Biochemist: The target is an HPr domain-containing protein from Paenibacillus: MLKKEQIIHFNQGLHLRPSNMIAYEARKFESDIRLSCNGKVADCKSALSLLQLGAQNGSTIGITVKGEDEAEAMNAILRILT

The starting binder is an antibody Fv: VH: QVQLTESGPGLVAPSQSLSITCTVSGFSQATYTDHWVRQPPGKGLEWLVVILQNGSASYNSALKSRLSISKDNSKSQVFLKMNSLQTDDTAMYYCARDYDDVYWGQGTTLTVSS VL: DIELTQSPATLSVTPGDSVSLSCRASQSILDIVHWYQQKSHESPRLLIKYADLLESGIPSRFSGSGSGTDFTLSINSVETEDFGMYFCQQTRELPFTFGGGTKLEIK

In silico complex, binder last:
Amino acid sequence: MLKKEQIIHFNQGLHLRPSNMIAYEARKFESDIRLSCNGKVADCKSALSLLQLGAQNGSTIGITVKGEDEAEAMNAILRILT
Amino acid sequence: QVQLTESGPGLVAPSQSLSITCTVSGFSQATYTDHWVRQPPGKGLEWLVVILQNGSASYNSALKSRLSISKDNSKSQVFLKMNSLQTDDTAMYYCARDYDDVYWGQGTTLTVSS
Amino acid sequence: DIELTQSPATLSVTPGDSVSLSCRASQSILDIVHWYQQKSHESPRLLIKYADLLESGIPSRFSGSGSGTDFTLSINSVETEDFGMYFCQQTRELPFTFGGGTKLEIK
Repeated sequence: MLKKEQIIHFNQGLHLRPSNMIAYEARKFESDIRLSCNGKVADCKSALSLLQLGAQNGSTIGITVKGEDEAEAMNAILRILT
Repeated sequence: QVQLTESGPGLVAPSQSLSITCTVSGFSQATYTDHWVRQPPGKGLEWLVVILQNGSASYNSALKSRLSISKDNSKSQVFLKMNSLQTDDTAMYYCARDYDDVYWGQGTTLTVSS
Repeated sequence: DIELTQSPATLSVTPGDSVSLSCRASQSILDIVHWYQQKSHESPRLLIKYADLLESGIPSRFSGSGSGTDFTLSINSVETEDFGMYFCQQTRELPFTFGGGTKLEIK
């Protein structure tokens, strides 16, 4: 299991467009990927789940990845969130 | 067992308003979204609106001027209102809850008839 | 709005046949398409999420494929309980939209 934090820089926050892009990338991996923000936890593979986080531009997102491809999945998610 | 139940007026005259309630039971998940979808008799599905847990909503733009959605989390209820009904608003109205799977109600029929 | 065009409109088959149902999007929706079954007088039932992810409790004779604009639902060896309507839905962009449906009927 890998855990990291990342500050996001989406001007409108995690609205539907970036949430769909993040979830699409996350679905390429078998690992369980969770994002956290504002005391909420979301399934990174679901854009509607990501919308529930209420994450704004400049928010700190917690990332938890667990699975056989967790290293590759973490790198991919960090790249999209940067 | 998750169960969604719609209740509404059944028959309404043109130009009046629709109010329908979705009641959810057997659900314990922390994150989800709620949707309303309608289906005219013998026709396809039309998505109407989504509401988040915090009450934020996004509407089908073609119907936005006539729709409103609200919810009462303490009663596990979601409410749909549609104004200025016309005969082509006659349809089955479904609520659905999405979290990992999508759970649908049985639907409630609305007939708009003069 | 993203339009989803399903074809054929009606597909008449004998139980045991294998079939493919098409859903074409008016612009790329990545993999963000979902397939529903709706039997007569029933609510829609989710079969497949995100083009190819089979939902829990759905028989393995159902499968999905495609990306971008062209998507396929396949049923290997149709059973009598499979007859009904099939809809695709996109959730890439608001408003979310459904295809017009394919009716799978007994020959």

Where do they meet?

Structural biologist: The heavy chain, HC, sits against target Leu51 and Gln52, while the light chain, LC, covers target Leu16, Asn20, Tyr24 and Arg27, all on helices. Numbering runs sequentially along each chain, without an antibody scheme. Every structure and binding outcome here comes from prediction, not measurement.

Biochemist: Taking that Fv as the working design, what does LC leucine 30 to alanine do?

Structural biologist: Computed binding goes down sharply. Leu30 in CDR-L1 rests against target Tyr24, and with alanine the antibody cannot be placed reliably. A methyl group may be too small to cover the ring or support the loop.

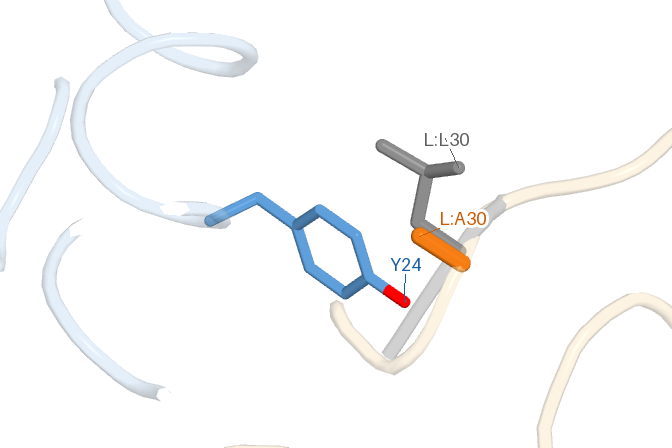
LC leucine 30 to alanine beside target Tyr24, with the old side chain gray, the new one orange and the target's residues blue. The close-ups each come from a single predicted structure, whose polar contacts are dashed; the text counts only contacts that most of the models share.

Biochemist: And LC phenylalanine 96 to tryptophan?

Structural biologist: That is predicted to be severely damaging. Phe96 in CDR-L3 only grazes target Leu16 and Leu48, yet the variant has no convincing bound arrangement. The larger ring perhaps lacks room.

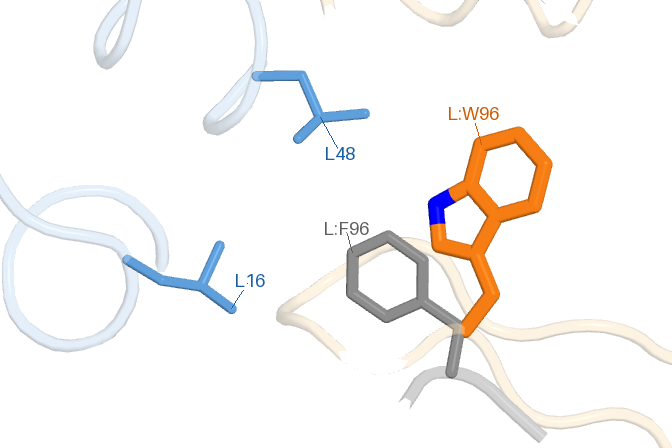
LC phenylalanine 96 to tryptophan near target Leu16 and Leu48.

Biochemist: What about HC aspartate 98 to phenylalanine?

Structural biologist: Computed binding goes far down. Asp98 in CDR-H3 brushes target Leu48, and with phenylalanine the docking becomes uncertain. So faint a contact doesn't explain the loss.

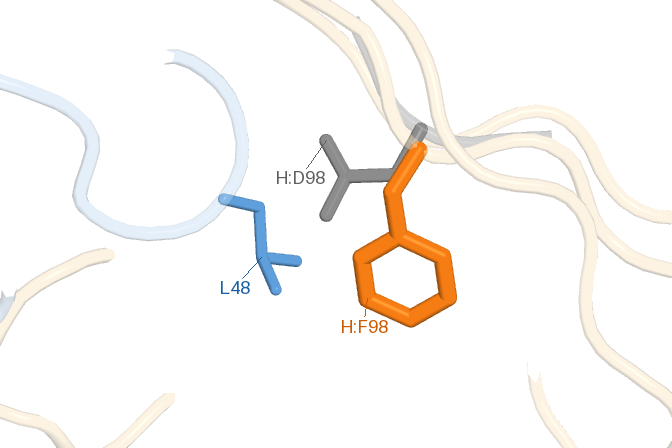
HC aspartate 98 to phenylalanine near target Leu48.

Biochemist: Suppose a variant combines HC threonine 33 to valine, LC isoleucine 32 to valine and LC phenylalanine 96 to glutamate.

Structural biologist: It is predicted to be very damaging, with no dependable placement. Originally, HC Thr33 skims target Leu48 and Gln52, and LC Ile32 lies against target Asn20. Glutamate's charge could be costly near the target's leucines, but no single edit can be blamed.

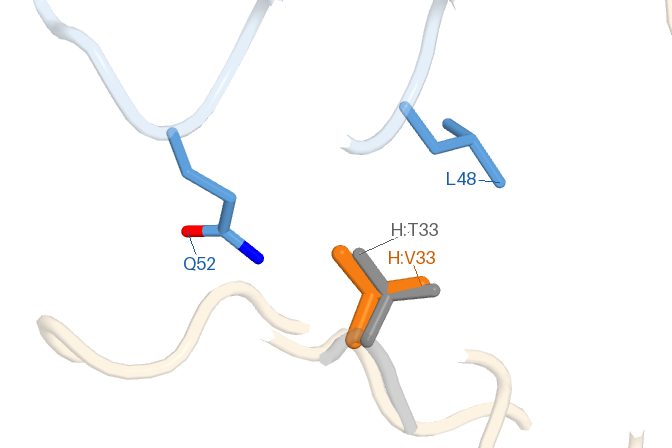
HC threonine 33 to valine near target Leu48 and Gln52.

Biochemist: How does HC tyrosine 32 to histidine fare?

Structural biologist: It is predicted to be tolerated, with essentially no change, so the working design keeps tyrosine. Either residue at this CDR-H1 position makes a backbone hydrogen bond with target Gln52, which may explain the tie. HC Asp100 also stops sitting close to the similarly charged target Asp43, without evident benefit.

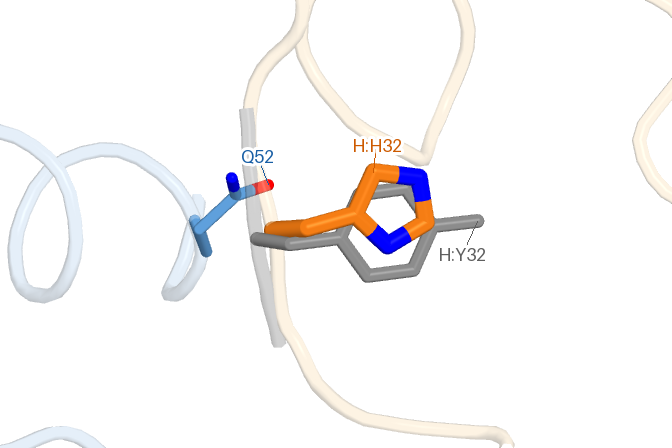
HC tyrosine 32 to histidine beside target Gln52.

Biochemist: And LC phenylalanine 96 to leucine?

Structural biologist: Computed binding goes down steeply. The light contacts with target Leu16 and Leu48 give way to an unsettled complex. Taken with tryptophan, this suggests that size and shape matter here beyond hydrophobicity.

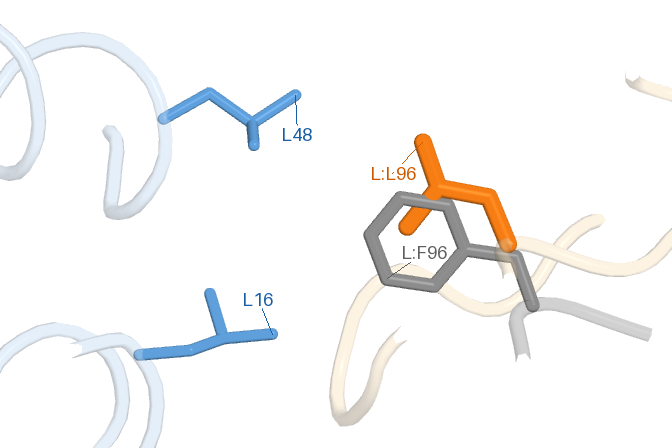
LC phenylalanine 96 to leucine near target Leu16 and Leu48.

Biochemist: What happens with LC leucine 94 to glycine?

Structural biologist: The edit is predicted to be damaging. Leu94 in CDR-L3 nestles against target Leu16, which glycine hardly reaches. HC Thr33 gains packing with target Leu48, apparently too little to offset the lost hydrophobic contact or a looser loop.

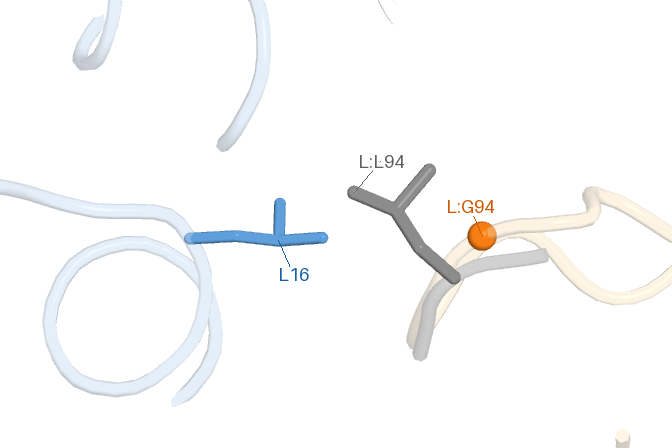
LC leucine 94 to glycine beside target Leu16.

Biochemist: How about HC glutamine 53 to asparagine with LC arginine 92 to phenylalanine?

Structural biologist: Computed binding goes up, and both edits enter the working design. In CDR-H2, Gln53 scarcely meets target Gln52, whereas the shorter asparagine hydrogen-bonds to it, including through backbone. LC Phe92 keeps the backbone hydrogen bond with target Asn20 while removing a positive charge beside target Arg17. The close approach of HC Asp100 to target Asp43 also disappears. Either edit could be responsible for the gain.

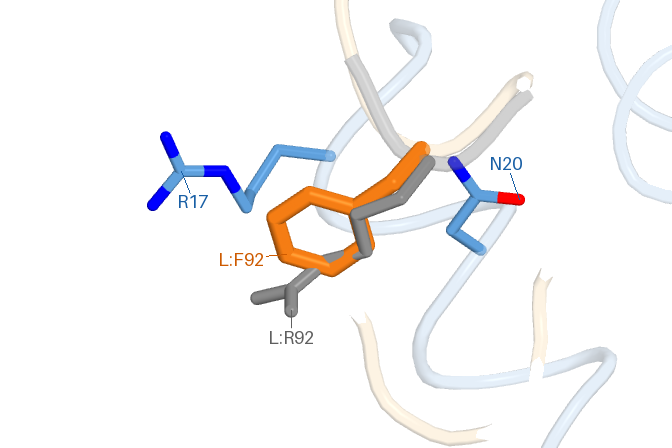
LC arginine 92 to phenylalanine beside target Arg17 and Asn20.

Biochemist: What of LC aspartate 31 to isoleucine, LC tyrosine 50 to arginine and LC phenylalanine 96 to tyrosine together?

Structural biologist: They are predicted to be highly damaging, leaving no trustworthy bound structure. In the working design, LC Asp31 touches target Tyr24 and forms a salt bridge with target Arg27, LC Tyr50 leans on that arginine, and LC Phe96 now sits snugly against target Leu16 and Leu48. Removing an acid and adding a base near Arg27 could cause repulsion, though the edits aren't separated.

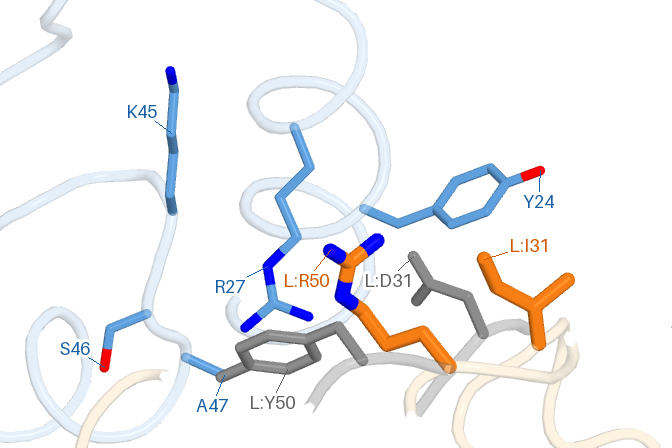
LC tyrosine 50 to arginine and aspartate 31 to isoleucine, with target Tyr24 and Arg27.

Biochemist: And HC asparagine 53 to aspartate with LC phenylalanine 96 to tyrosine?

Structural biologist: Computed binding goes down. HC Asp53 loses the hydrogen bonds to target Gln52, possibly because its side chain can no longer donate one. LC Tyr96 holds target Leu16 but lets go of Leu48, which HC Thr33 picks up. Either loss could matter.

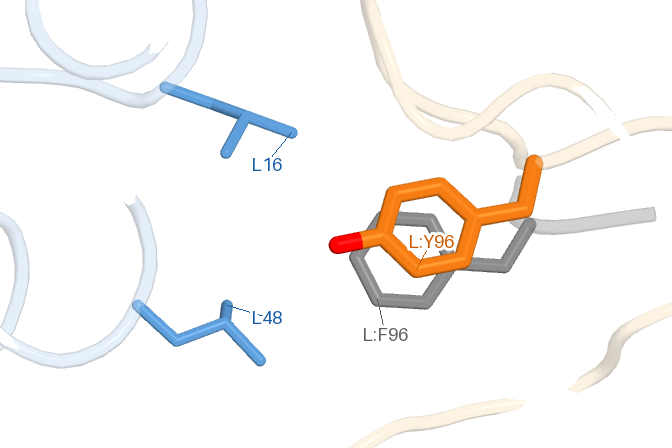
LC phenylalanine 96 to tyrosine near target Leu16 and Leu48.

Biochemist: What does HC glutamine 29 to histidine do?

Structural biologist: Computed binding stays about level, and glutamine remains. Neither residue at this CDR-H1 position makes lasting contact with the target.

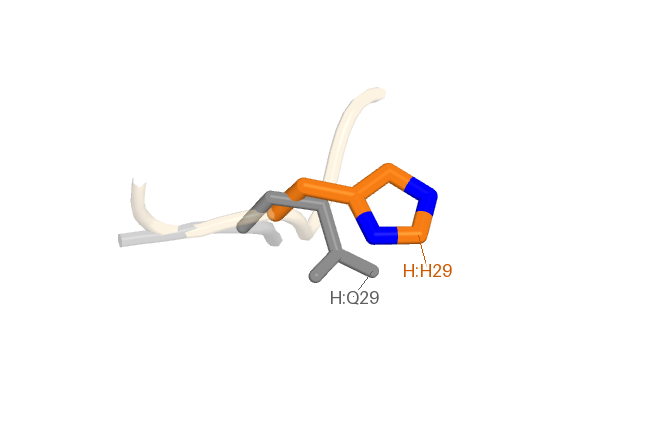
HC glutamine 29 to histidine, with no target residue near enough to show.

Biochemist: Then HC tyrosine 32 to asparagine plus HC leucine 52 to asparagine?

Structural biologist: This pair is predicted to be strongly damaging. HC Asn32 gives up the backbone hydrogen bond with target Gln52. HC Leu52 presses against target Leu51 and Gln52, whereas its replacement only brushes target Leu48 and Gln52. The unedited HC Asn53 loses its hydrogen bonds too, suggesting that these neighbours hold Gln52 cooperatively.

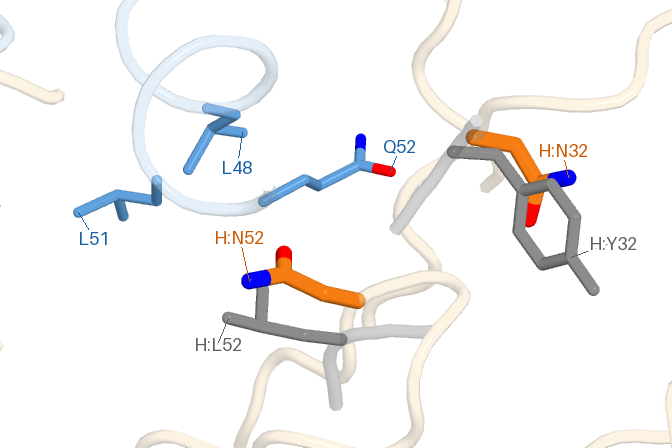
HC leucine 52 to asparagine and tyrosine 32 to asparagine, with target Leu48, Leu51 and Gln52.

Biochemist: How does HC asparagine 53 to tyrosine fare with LC tyrosine 50 to glutamate?

Structural biologist: Computed binding goes down a long way. HC Tyr53 trades the hydrogen bonds with target Gln52 for a glancing contact. LC Glu50 still lies against target Arg27, but forms no salt bridge despite its charge. LC Phe92 gains packing with target Asn20, while LC Phe96 loses target Leu48. The missing hydrogen bonds are a plausible cause, though not an isolated one.

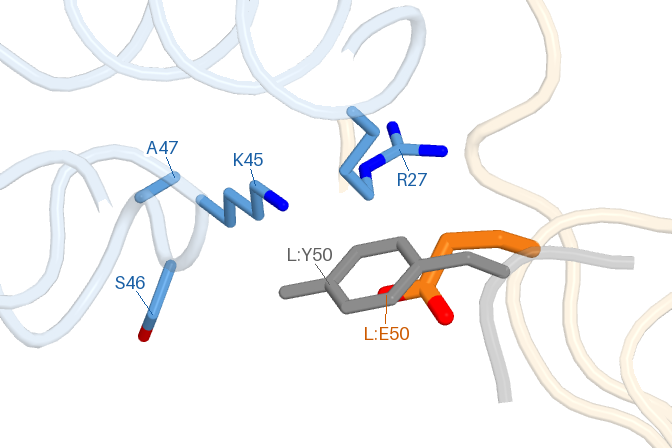
LC tyrosine 50 to glutamate near target Arg27, Lys45, Ser46 and Ala47.

Biochemist: What about LC isoleucine 32 to valine alone?

Structural biologist: It is predicted to be advantageous and joins the working design. Isoleucine sits against target Asn20, while the smaller valine just skims target Asn20 and Arg27. LC Phe92 now settles against Asn20, so the trimming may let a neighbour fit better. The earlier loss involving this valine probably owes more to its companion edits.

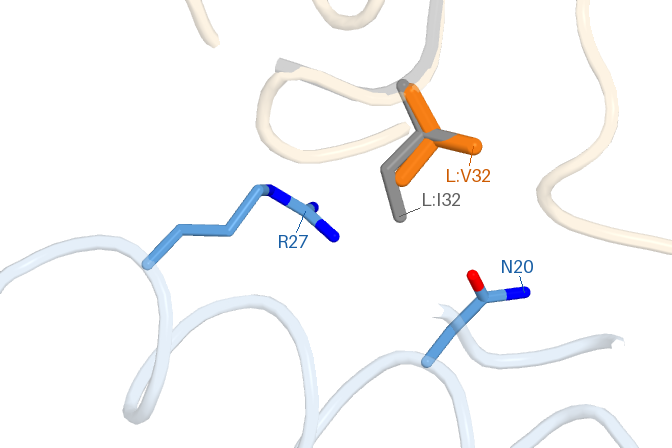
LC isoleucine 32 to valine near target Asn20 and Arg27.

Biochemist: And HC aspartate 98 to isoleucine with LC glutamate 93 to tyrosine?

Structural biologist: Computed binding goes down heavily. HC position 98 loses its faint touch on target Leu48, and HC Thr31 comes away from target Gln52. LC Glu93's salt bridge with target Arg17 becomes a hydrogen bond from tyrosine. That lost charge pairing may hurt, but so may replacing HC Asp98, as phenylalanine there suggests.

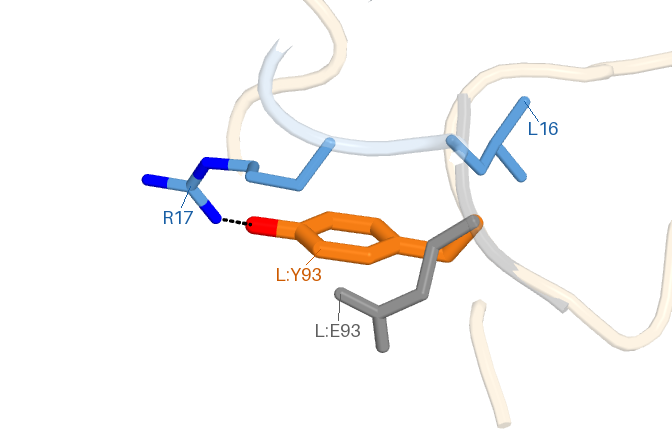
LC glutamate 93 to tyrosine near target Leu16 and Arg17.

Biochemist: What comes of HC aspartate 100 to leucine, LC aspartate 31 to glutamate and LC phenylalanine 92 to histidine?

Structural biologist: Computed binding goes up, and the working design takes all three. The antibody shifts on the target. HC Asp100 has no stable contact beforehand, whereas leucine lies against target Asp43 and Lys45 and makes a backbone hydrogen bond with target Arg27. LC Glu31 keeps target Tyr24 but drops the Arg27 salt bridge. LC His92 loses the hydrogen bond and packing with target Asn20, merely grazing it and Leu16.

Elsewhere, HC Thr31 swaps target Gln52 for a hydrogen bond to Ser49, HC Thr33 meets target Leu48, and HC Tyr99 meets target Asp43. HC Leu52 leaves target Leu51, and LC Leu30 leaves target Tyr24. An uncharged leucine may let CDR-H3 approach the acidic Asp43, but the credit belongs to the set.

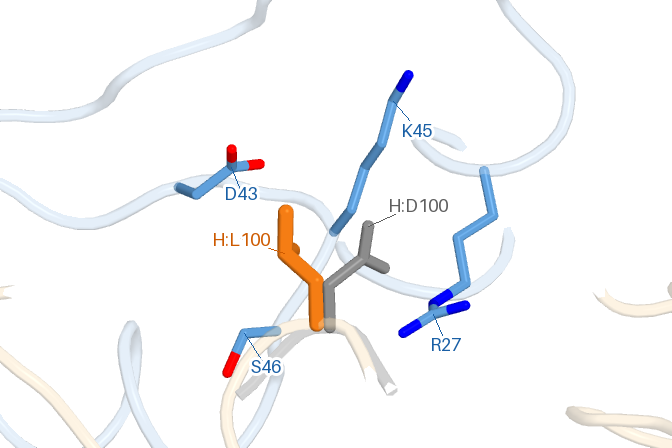
HC aspartate 100 to leucine near target Arg27, Asp43, Lys45 and Ser46.

Biochemist: Which design comes out best overall?

Structural biologist: That working design, whose computed binding is far above the start: VH: QVQLTESGPGLVAPSQSLSITCTVSGFSQATYTDHWVRQPPGKGLEWLVVILNNGSASYNSALKSRLSISKDNSKSQVFLKMNSLQTDDTAMYYCARDYLDVYWGQGTTLTVSS VL: DIELTQSPATLSVTPGDSVSLSCRASQSILEVVHWYQQKSHESPRLLIKYADLLESGIPSRFSGSGSGTDFTLSINSVETEDFGMYFCQQTHELPFTFGGGTKLEIK

It carries HC Asn53 and Leu100, with LC Glu31, Val32 and His92.

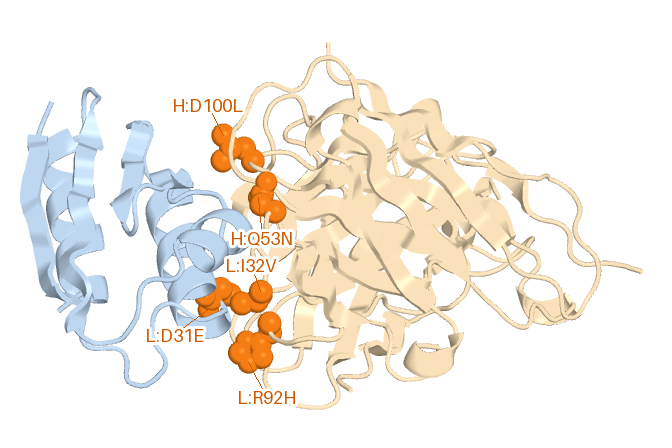
The whole final complex, with the target pale blue, the binder pale orange and side chains that differ from the start as orange spheres.

Biochemist: So what does this target want from a binder?

Structural biologist: The predictions favor hydrogen bonds to its amides and fitted hydrophobic cover for its leucines. Around target Gln52, that means a short amide at HC 53, supported by leucine at HC 52 and a ring, tyrosine or histidine, at HC 32. Target Leu16 and Leu48 suit LC Phe96. Target Asn20 takes the compact LC Val32 and hydrogen bonds from LC Tyr50 and Thr91. In the final model, CDR-L2 also covers target Tyr24 and Arg27, with LC Glu55 supplying the salt bridge.

They also favor an uncharged HC 100 near target Asp43 and no arginine at LC 92 near target Arg17, though both lessons come from combined edits. They disfavor stripping LC Leu30 or Leu94 down to tiny residues, replacing LC Phe96, or making HC Asp98 hydrophobic, even where the modelled contacts look slight.